# Single swaps in a nanobody against cytosine deaminase

Target, cytosine deaminase (possibly one domain of it): MDSSAQPIRRIASNLLWTPGGIVRNPLLTLAPDGWVVAVGSCSDPDRLAATEFYAGLLVPDFPADYRTAFERLCRDSATPLPELLAQTVTPGGVLVVISGLDYESMRLTSRSQIRRL

Starting nanobody, numbered sequentially along the chain: EVQLVESGGGVVQPGGSLRLSCAASGFTISDYAMYWYRQAAGIERELIASIFRDGSTNYADSVKGRFTISRDNSENTMYLQMNSLRAEDTGLYYCVKLLFSARVIEVSEKFLHWGQGTLVTVSS

Predicted structure:
Amino acid sequence: MDSSAQPIRRIASNLLWTPGGIVRNPLLTLAPDGWVVAVGSCSDPDRLAATEFYAGLLVPDFPADYRTAFERLCRDSATPLPELLAQTVTPGGVLVVISGLDYESMRLTSRSQIRRL
Amino acid sequence: EVQLVESGGGVVQPGGSLRLSCAASGFTISDYAMYWYRQAAGIERELIASIFRDGSTNYADSVKGRFTISRDNSENTMYLQMNSLRAEDTGLYYCVKLLFSARVIEVSEKFLHWGQGTLVTVSS
């Protein structure tokens, strides 16, 4: 849950889903109010002080009831996740990271997990 | 499918005015940060105006006080009012959408969806 007093956060991951395609090595900066205010990439996130790293796929605009939405997505492990996300995301949603994918096929597995950031 | 269709470009004399329009489809324009970029020949694209979800705006110093970005949510259309035009304002003007709903002030071009552009020529 967002709070008006939250500090600035820098979040890095392996991948970022966007409607335009997957972006590698994303670096997102979140303002204290929870808004994403900068989007870039960093091939060496370990160089950046005070950066949180989450392995997996970052997804902006994920539904706020993300556990329920994720459970629905997990029922379809045959369709690549990027295709499912195009029909799942909604403006004003939350930032999540989805881990435990089959990264060769970009499909959810029984080990896949979601975390709200 | 997201589409951005710019219009309103043309030839105008120095000191003149033009109003550019960007008709958006496939998304609700007020849900995303929207931008105007321009590109003069031989120069990199320049971000000149931004309008964010909350309606706040930002301008490049080169156009501040002369250009005004706005939107009409009922028409799903963004505008750029350009006054006091100069020869240096000549270029191709692009309507641009951020790919996800955020307030991004510093954005890499790979996170942007671009329109086709409309040409503005300021000449005597």

Every structure and outcome here was a computed prediction, not a measurement from an assay.

Step 1. The swap F100Y, in the binder's CDR3 loop, was predicted to impair binding. Phe100 had rested against the target's Val39 and Pro60. Tyrosine kept Pro60 but lost Val39, instead meeting target Thr18 and hydrogen bonding to the backbone of target Trp17, while binder Leu99 gained contact with target Pro19. The new interactions apparently did not make up for moving the ring off a hydrophobic partner. The starting design remained the baseline.

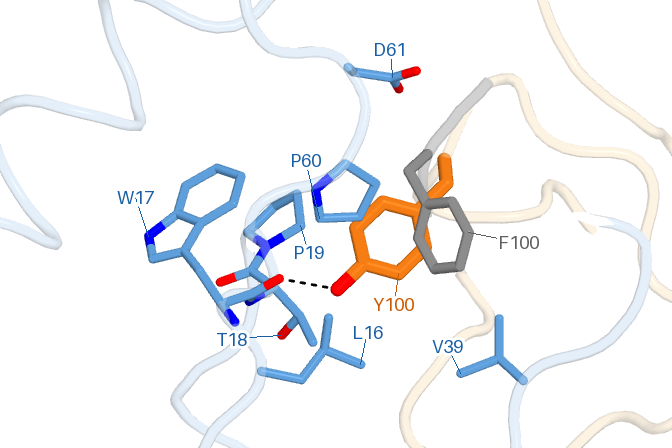
F100Y near target Trp17, Thr18, Val39 and Pro60, with the old side chain in gray, the new one in orange and target residues in blue. In every panel, a dashed line is a polar contact in that particular model; some don't hold up in repeat predictions, and the text doesn't count them.

Step 2. With S101F, also in CDR3, the nanobody was predicted to bind far worse. Ser101 had hydrogen bonded to target Asp61 through both backbone and side chain, bonded to the backbone of target Gly92, and lain against target Pro91. The variant could not be placed reliably on the target. Phenylalanine has no hydroxyl and probably needed more room than this polar site offered.

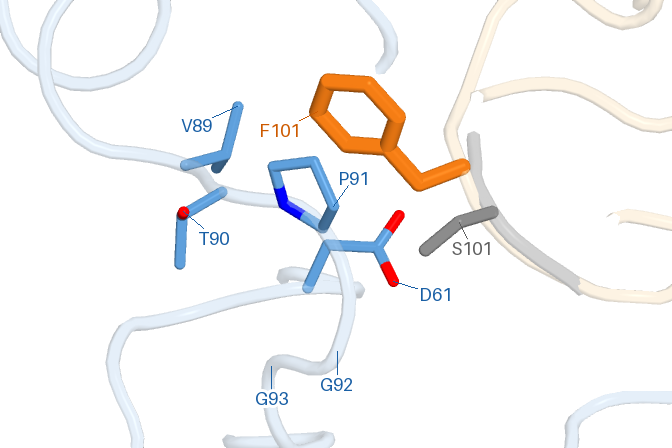
S101F among target Asp61, Pro91 and Gly92.

Step 3. E106V in CDR3 was predicted to be deleterious. Glu106 had only grazed the target strand from Val37 to Val39, and valine made no lasting contact. Next door, binder Ile105 lost its backbone hydrogen bond to target Val37. With so little direct contact at stake, the cost may have come from the way a β-branched residue restricts the shape of a loop.

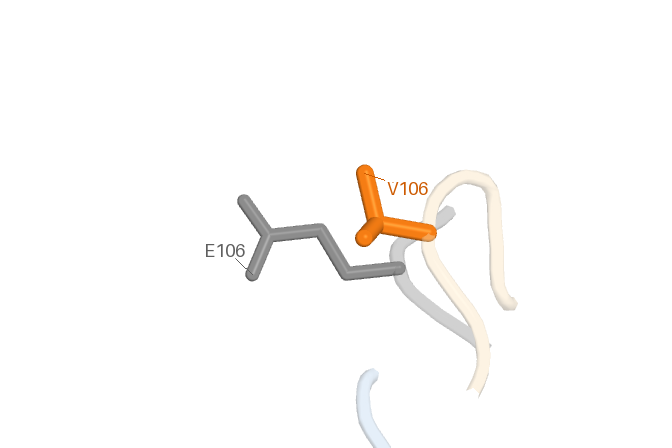
E106V, with no target residue near enough to be drawn.

Step 4. The CDR3 swap V104I was predicted to be neutral, and the baseline kept its valine. Val104 had lain across target Val37, Ala38 and Val39. Isoleucine held Val37 and Ala38 but not Val39, and binder Lys110 lost contact with target Val23. A slightly longer branched hydrophobe seemed to serve about equally well, suggesting that neither lost contact was essential.

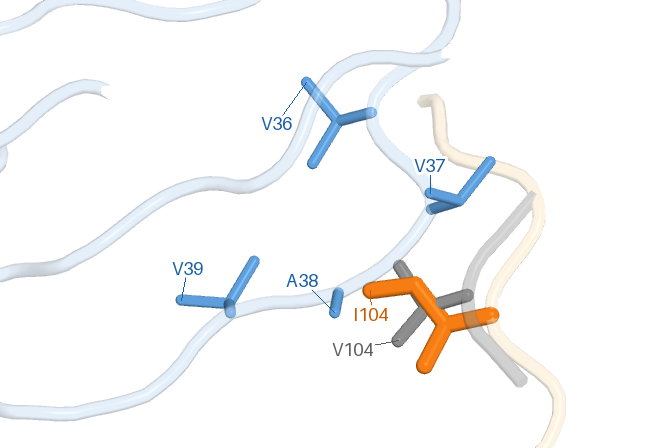
V104I beside target Val36, Val37, Ala38 and Val39.

Step 5. R103F, in CDR3, was predicted to diminish binding. Arg103 had leaned on target Trp35 and formed a backbone-to-backbone hydrogen bond with target Val36. Phenylalanine merely brushed those residues, and binder Lys110 parted from target Val23. The long, flexible arginine side chain can lie along an indole ring, and the stiffer phenylalanine probably could not reproduce that fit.

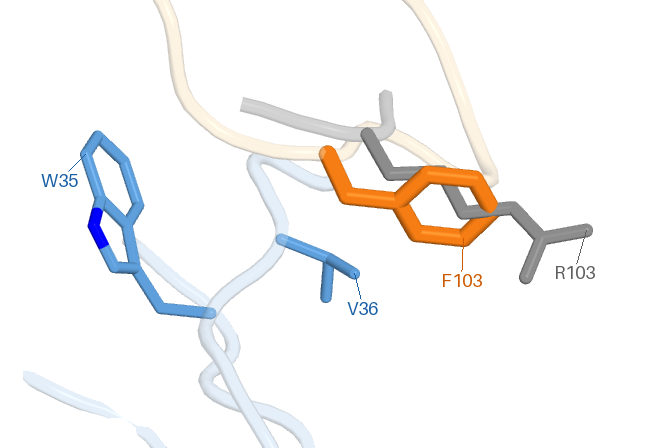
R103F with target Trp35 and Val36.

Step 6. S101W in CDR3 was predicted to impair binding severely. Where serine had hydrogen bonded to target Asp61 and Gly92, tryptophan yielded no trustworthy arrangement of the complex. As with phenylalanine, the likely cause was a bulky ring in a space suited to a small hydroxyl group.

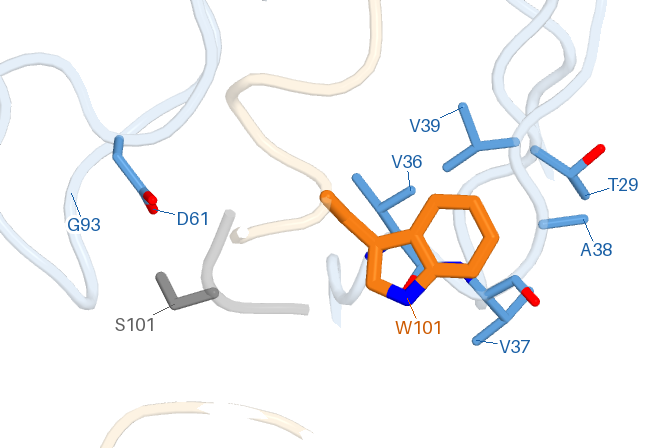
S101W laid onto the earlier design's pose, with target Thr29, Val36 to Val39, Asp61 and Gly93.

Step 7. The CDR3 variant R103V was predicted to bind worse than the baseline. Arginine's packing against target Trp35 and its backbone bond to target Val36 gave way to glancing contacts, and binder Lys110 again left target Val23. Although valine generally favors extended backbones, it was probably too short to cover the tryptophan ring.

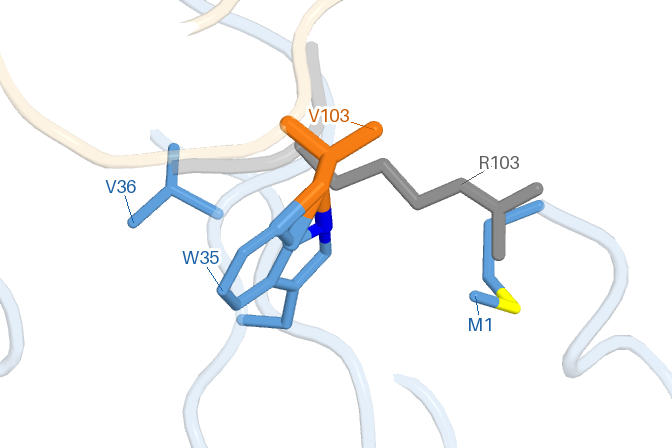
R103V near target Met1, Trp35 and Val36.

Step 8. F111A, near the end of CDR3, was predicted to be strongly deleterious. Phe111 had nestled among target Leu16, Thr18, Val23 and Val39, a largely hydrophobic patch formed by strand residues. With only a methyl group left, the binder had no dependable placement. The ring therefore appeared to be an anchor that the remaining contacts could not replace.

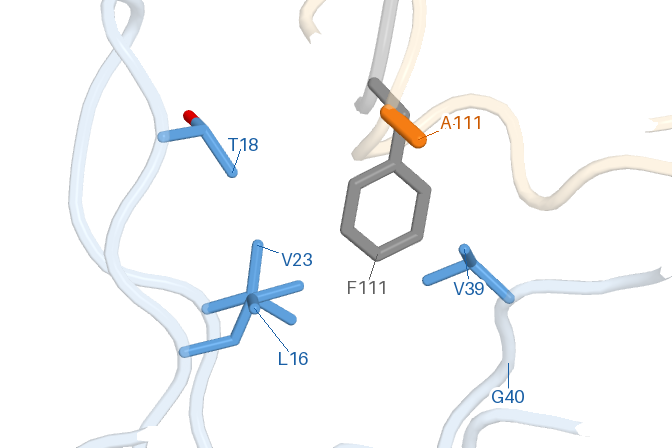
F111A facing target Leu16, Thr18, Val23 and Val39.

Step 9. In CDR2, R53Y was predicted to diminish binding. Arg53 had scarcely reached target Gly92, whereas tyrosine settled against target Trp35. The contacts did not explain this result, and they showed that added packing need not make a better design.

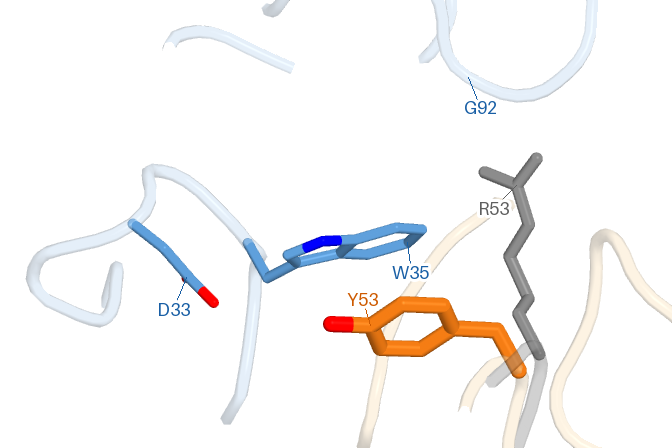
R53Y with target Asp33, Trp35 and Gly92.

Step 10. The nanobody carrying S101L in CDR3 was predicted to bind much worse. Leucine had no side-chain group to take over serine's hydrogen bonding at target Asp61 and Gly92, and the binder's position became uncertain. Since an aliphatic residue fared like the aromatic ones, the shared problem was probably added bulk, loss of the hydroxyl, or both.

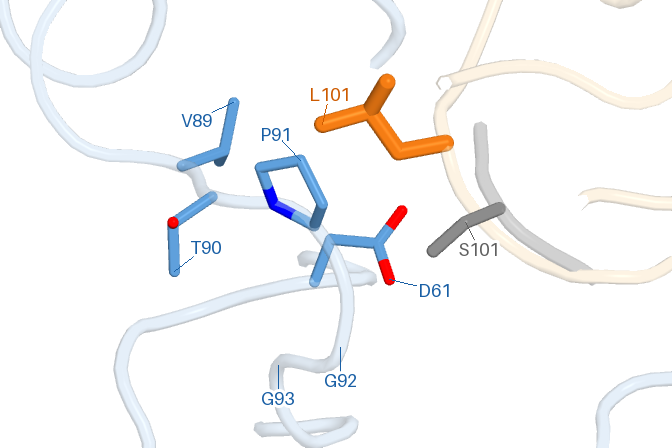
S101L beside target Asp61 and the stretch from Val89 to Gly93.

Step 11. S108F, another CDR3 swap, was predicted to be deleterious. Ser108 had only skimmed target Val39. Phenylalanine pressed against both Val39 and the adjacent Gly40, but binder Ile105 lost its backbone bond to target Val37. Making room for the ring may have shifted the loop at a cost greater than the new packing repaid.

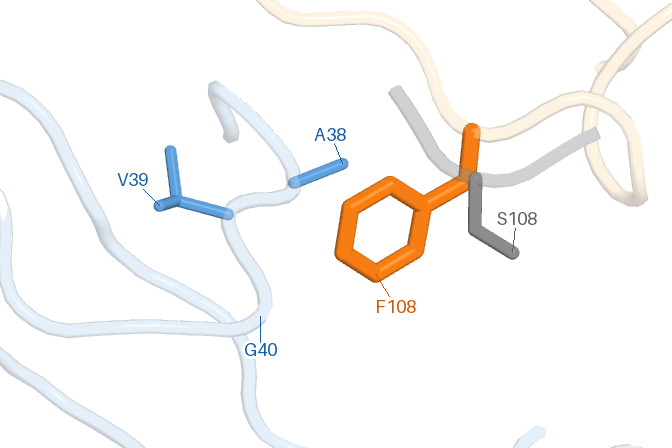
S108F near target Ala38, Val39 and Gly40.

Step 12. V104Y in CDR3 was predicted to impair binding. Of valine's target partners, Val37, Ala38 and Val39, tyrosine retained only Val37. Binder Ile105 picked up target Val39, while binder Lys110 lost target Val23. Taken with the tolerated isoleucine, this suggested that the strand surface suited a compact aliphatic side chain better than a long ring with a polar tip.

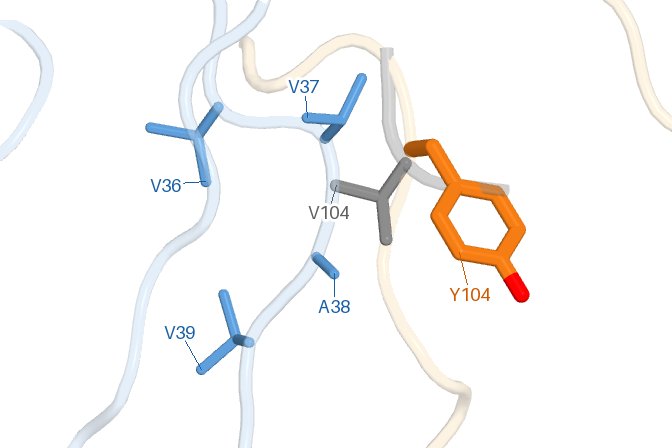
V104Y alongside target Val36 to Val39.

Step 13. With R103L in CDR3, the design was predicted to bind worse. Leucine preserved the backbone hydrogen bond to target Val36 but gave up the packing against target Trp35. That bond alone was evidently insufficient. Phenylalanine, valine and leucine had all lost close contact with Trp35, which pointed to this contact as part of arginine's value, perhaps together with its charge.

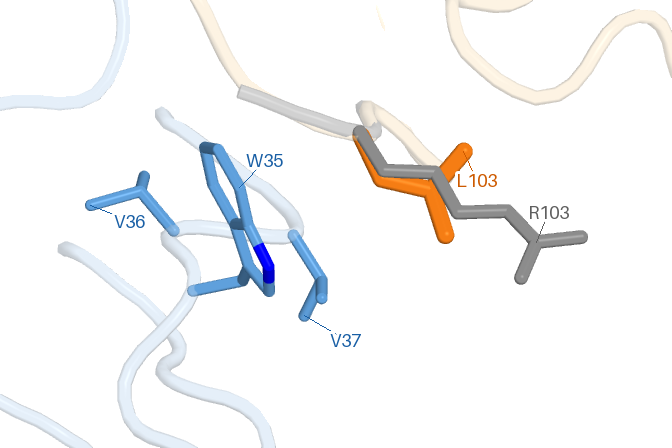
R103L with target Trp35, Val36 and Val37.

Step 14. The CDR3 swap E106W was predicted to diminish binding, leaving the starting sequence as the baseline. Glutamate had made faint contact with target Val37, Ala38 and Val39, and tryptophan just brushed the latter two. Binder Lys110 also came away from target Val23. The large ring found no real packing partner and may have hindered the loop from settling.

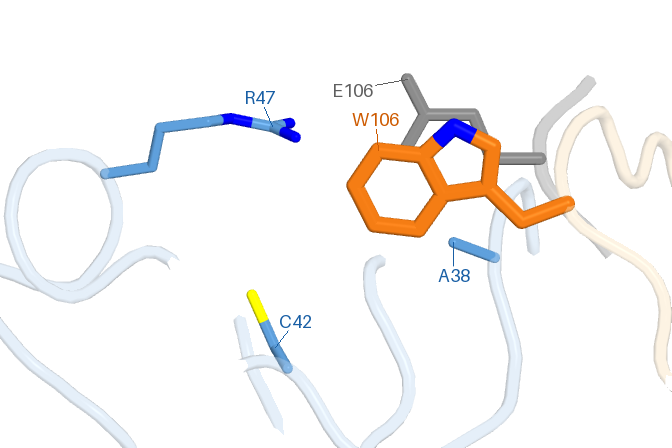
E106W near target Ala38, Cys42 and Arg47.

Step 15. E106G, at the same CDR3 position, was predicted to improve binding and became the new baseline. Glutamate's light touch on target Val37 to Val39 disappeared, as did the backbone bond between binder Ile105 and target Val37. Valine had caused the same losses with the opposite outcome, so the contacts did not account for the gain. One possibility was that glycine allowed a backbone turn that was awkward for glutamate, valine and tryptophan alike.

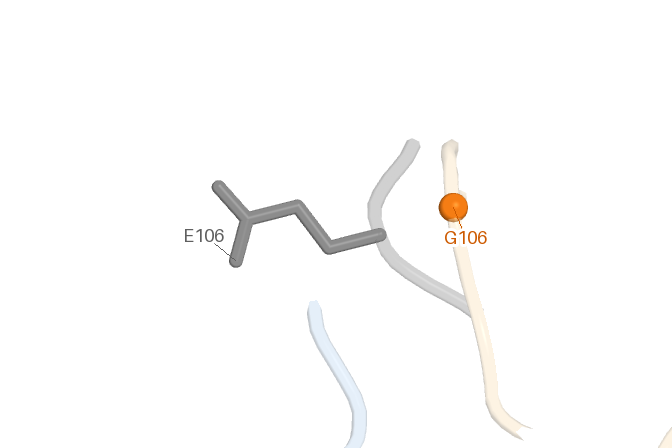
E106G, with the old binder laid onto the new pose and no target residue close enough to be drawn.

Step 16. Y32I, made in CDR1 of the baseline carrying Gly106, was predicted to leave binding about the same and was not kept. Tyr32 had rested on target Pro91, while isoleucine had no consistent partner. The tyrosine contact thus seemed to contribute little.

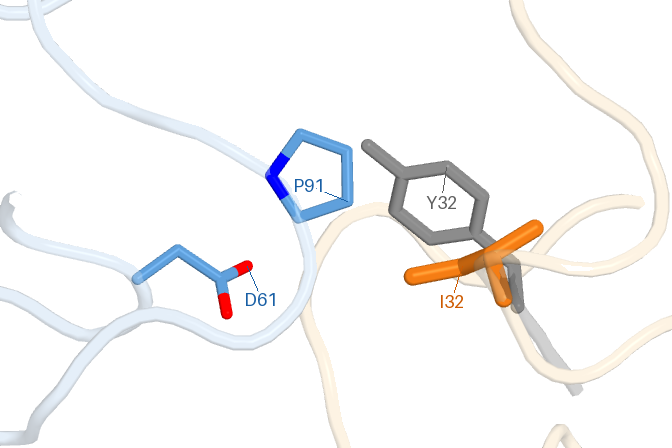
Y32I with target Asp61 and Pro91.

Step 17. Y32W, at the same CDR1 position, was predicted to boost binding and joined E106G in the baseline. Tryptophan lay against target Pro91 as tyrosine had, and binder Arg53 gained a hydrogen bond to that proline's backbone. Proline rings pack well on aromatic faces. The broader indole may have made a marginal contact useful, or it may have helped position Arg53.

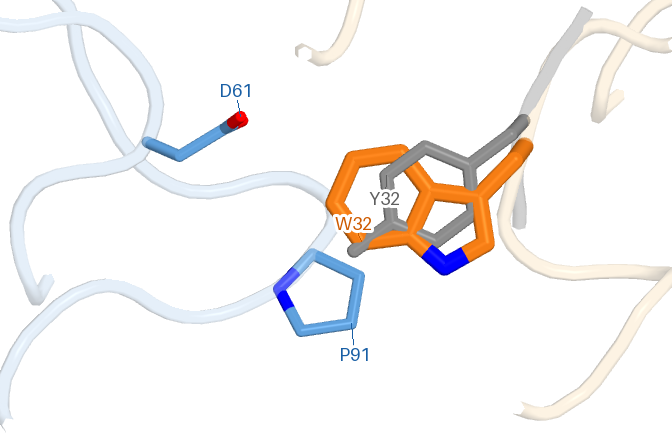
Y32W with target Asp61 and Pro91.

The best design overall carried E106G and Y32W. It was predicted to bind far better than the starting nanobody, and its interface was modelled with confidence.

Final nanobody: EVQLVESGGGVVQPGGSLRLSCAASGFTISDWAMYWYRQAAGIERELIASIFRDGSTNYADSVKGRFTISRDNSENTMYLQMNSLRAEDTGLYYCVKLLFSARVIGVSEKFLHWGQGTLVTVSS

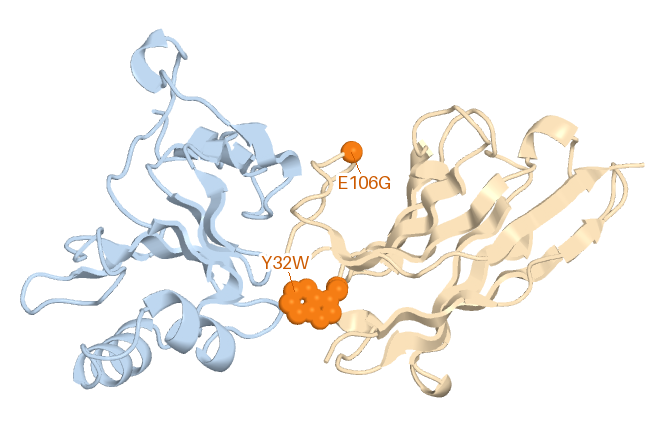
The whole final complex, with the target in pale blue, the binder in pale orange and the changed residues, Trp32 and Gly106, as orange spheres.

The predictions favored a binder that covered the target's hydrophobic strands with CDR3 and secured the loop with hydrogen bonds. Two binder positions were the most sensitive. Position 111 called for a large hydrophobic side chain, here phenylalanine, on target Leu16, Thr18, Val23 and Val39. Position 101 called for a small polar one, here serine, bonded to target Asp61 and Gly92.

Around these anchors, the predictions preferred phenylalanine to tyrosine at binder position 100, against target Val39 and Pro60, and valine or isoleucine at 104, along target Val37 and Ala38. At 103 they preferred arginine, which in the final model lay on target Trp35, paired its backbone with target Val36 and formed a salt bridge with target Asp33. The predicted gains came from less engaged positions: glycine at 106, and tryptophan at 32 over target Pro91, with binder Arg53 bonded to the same proline's backbone.

The predictions disfavored bulky hydrophobes at binder position 101, trimming Phe111 to alanine, hydrophobic replacements for Arg103, tyrosine at 104 and valine at 106. They also disfavored the aromatic rings tried at the lightly touching positions 53, 106 and 108, even where a ring made new contacts with the target.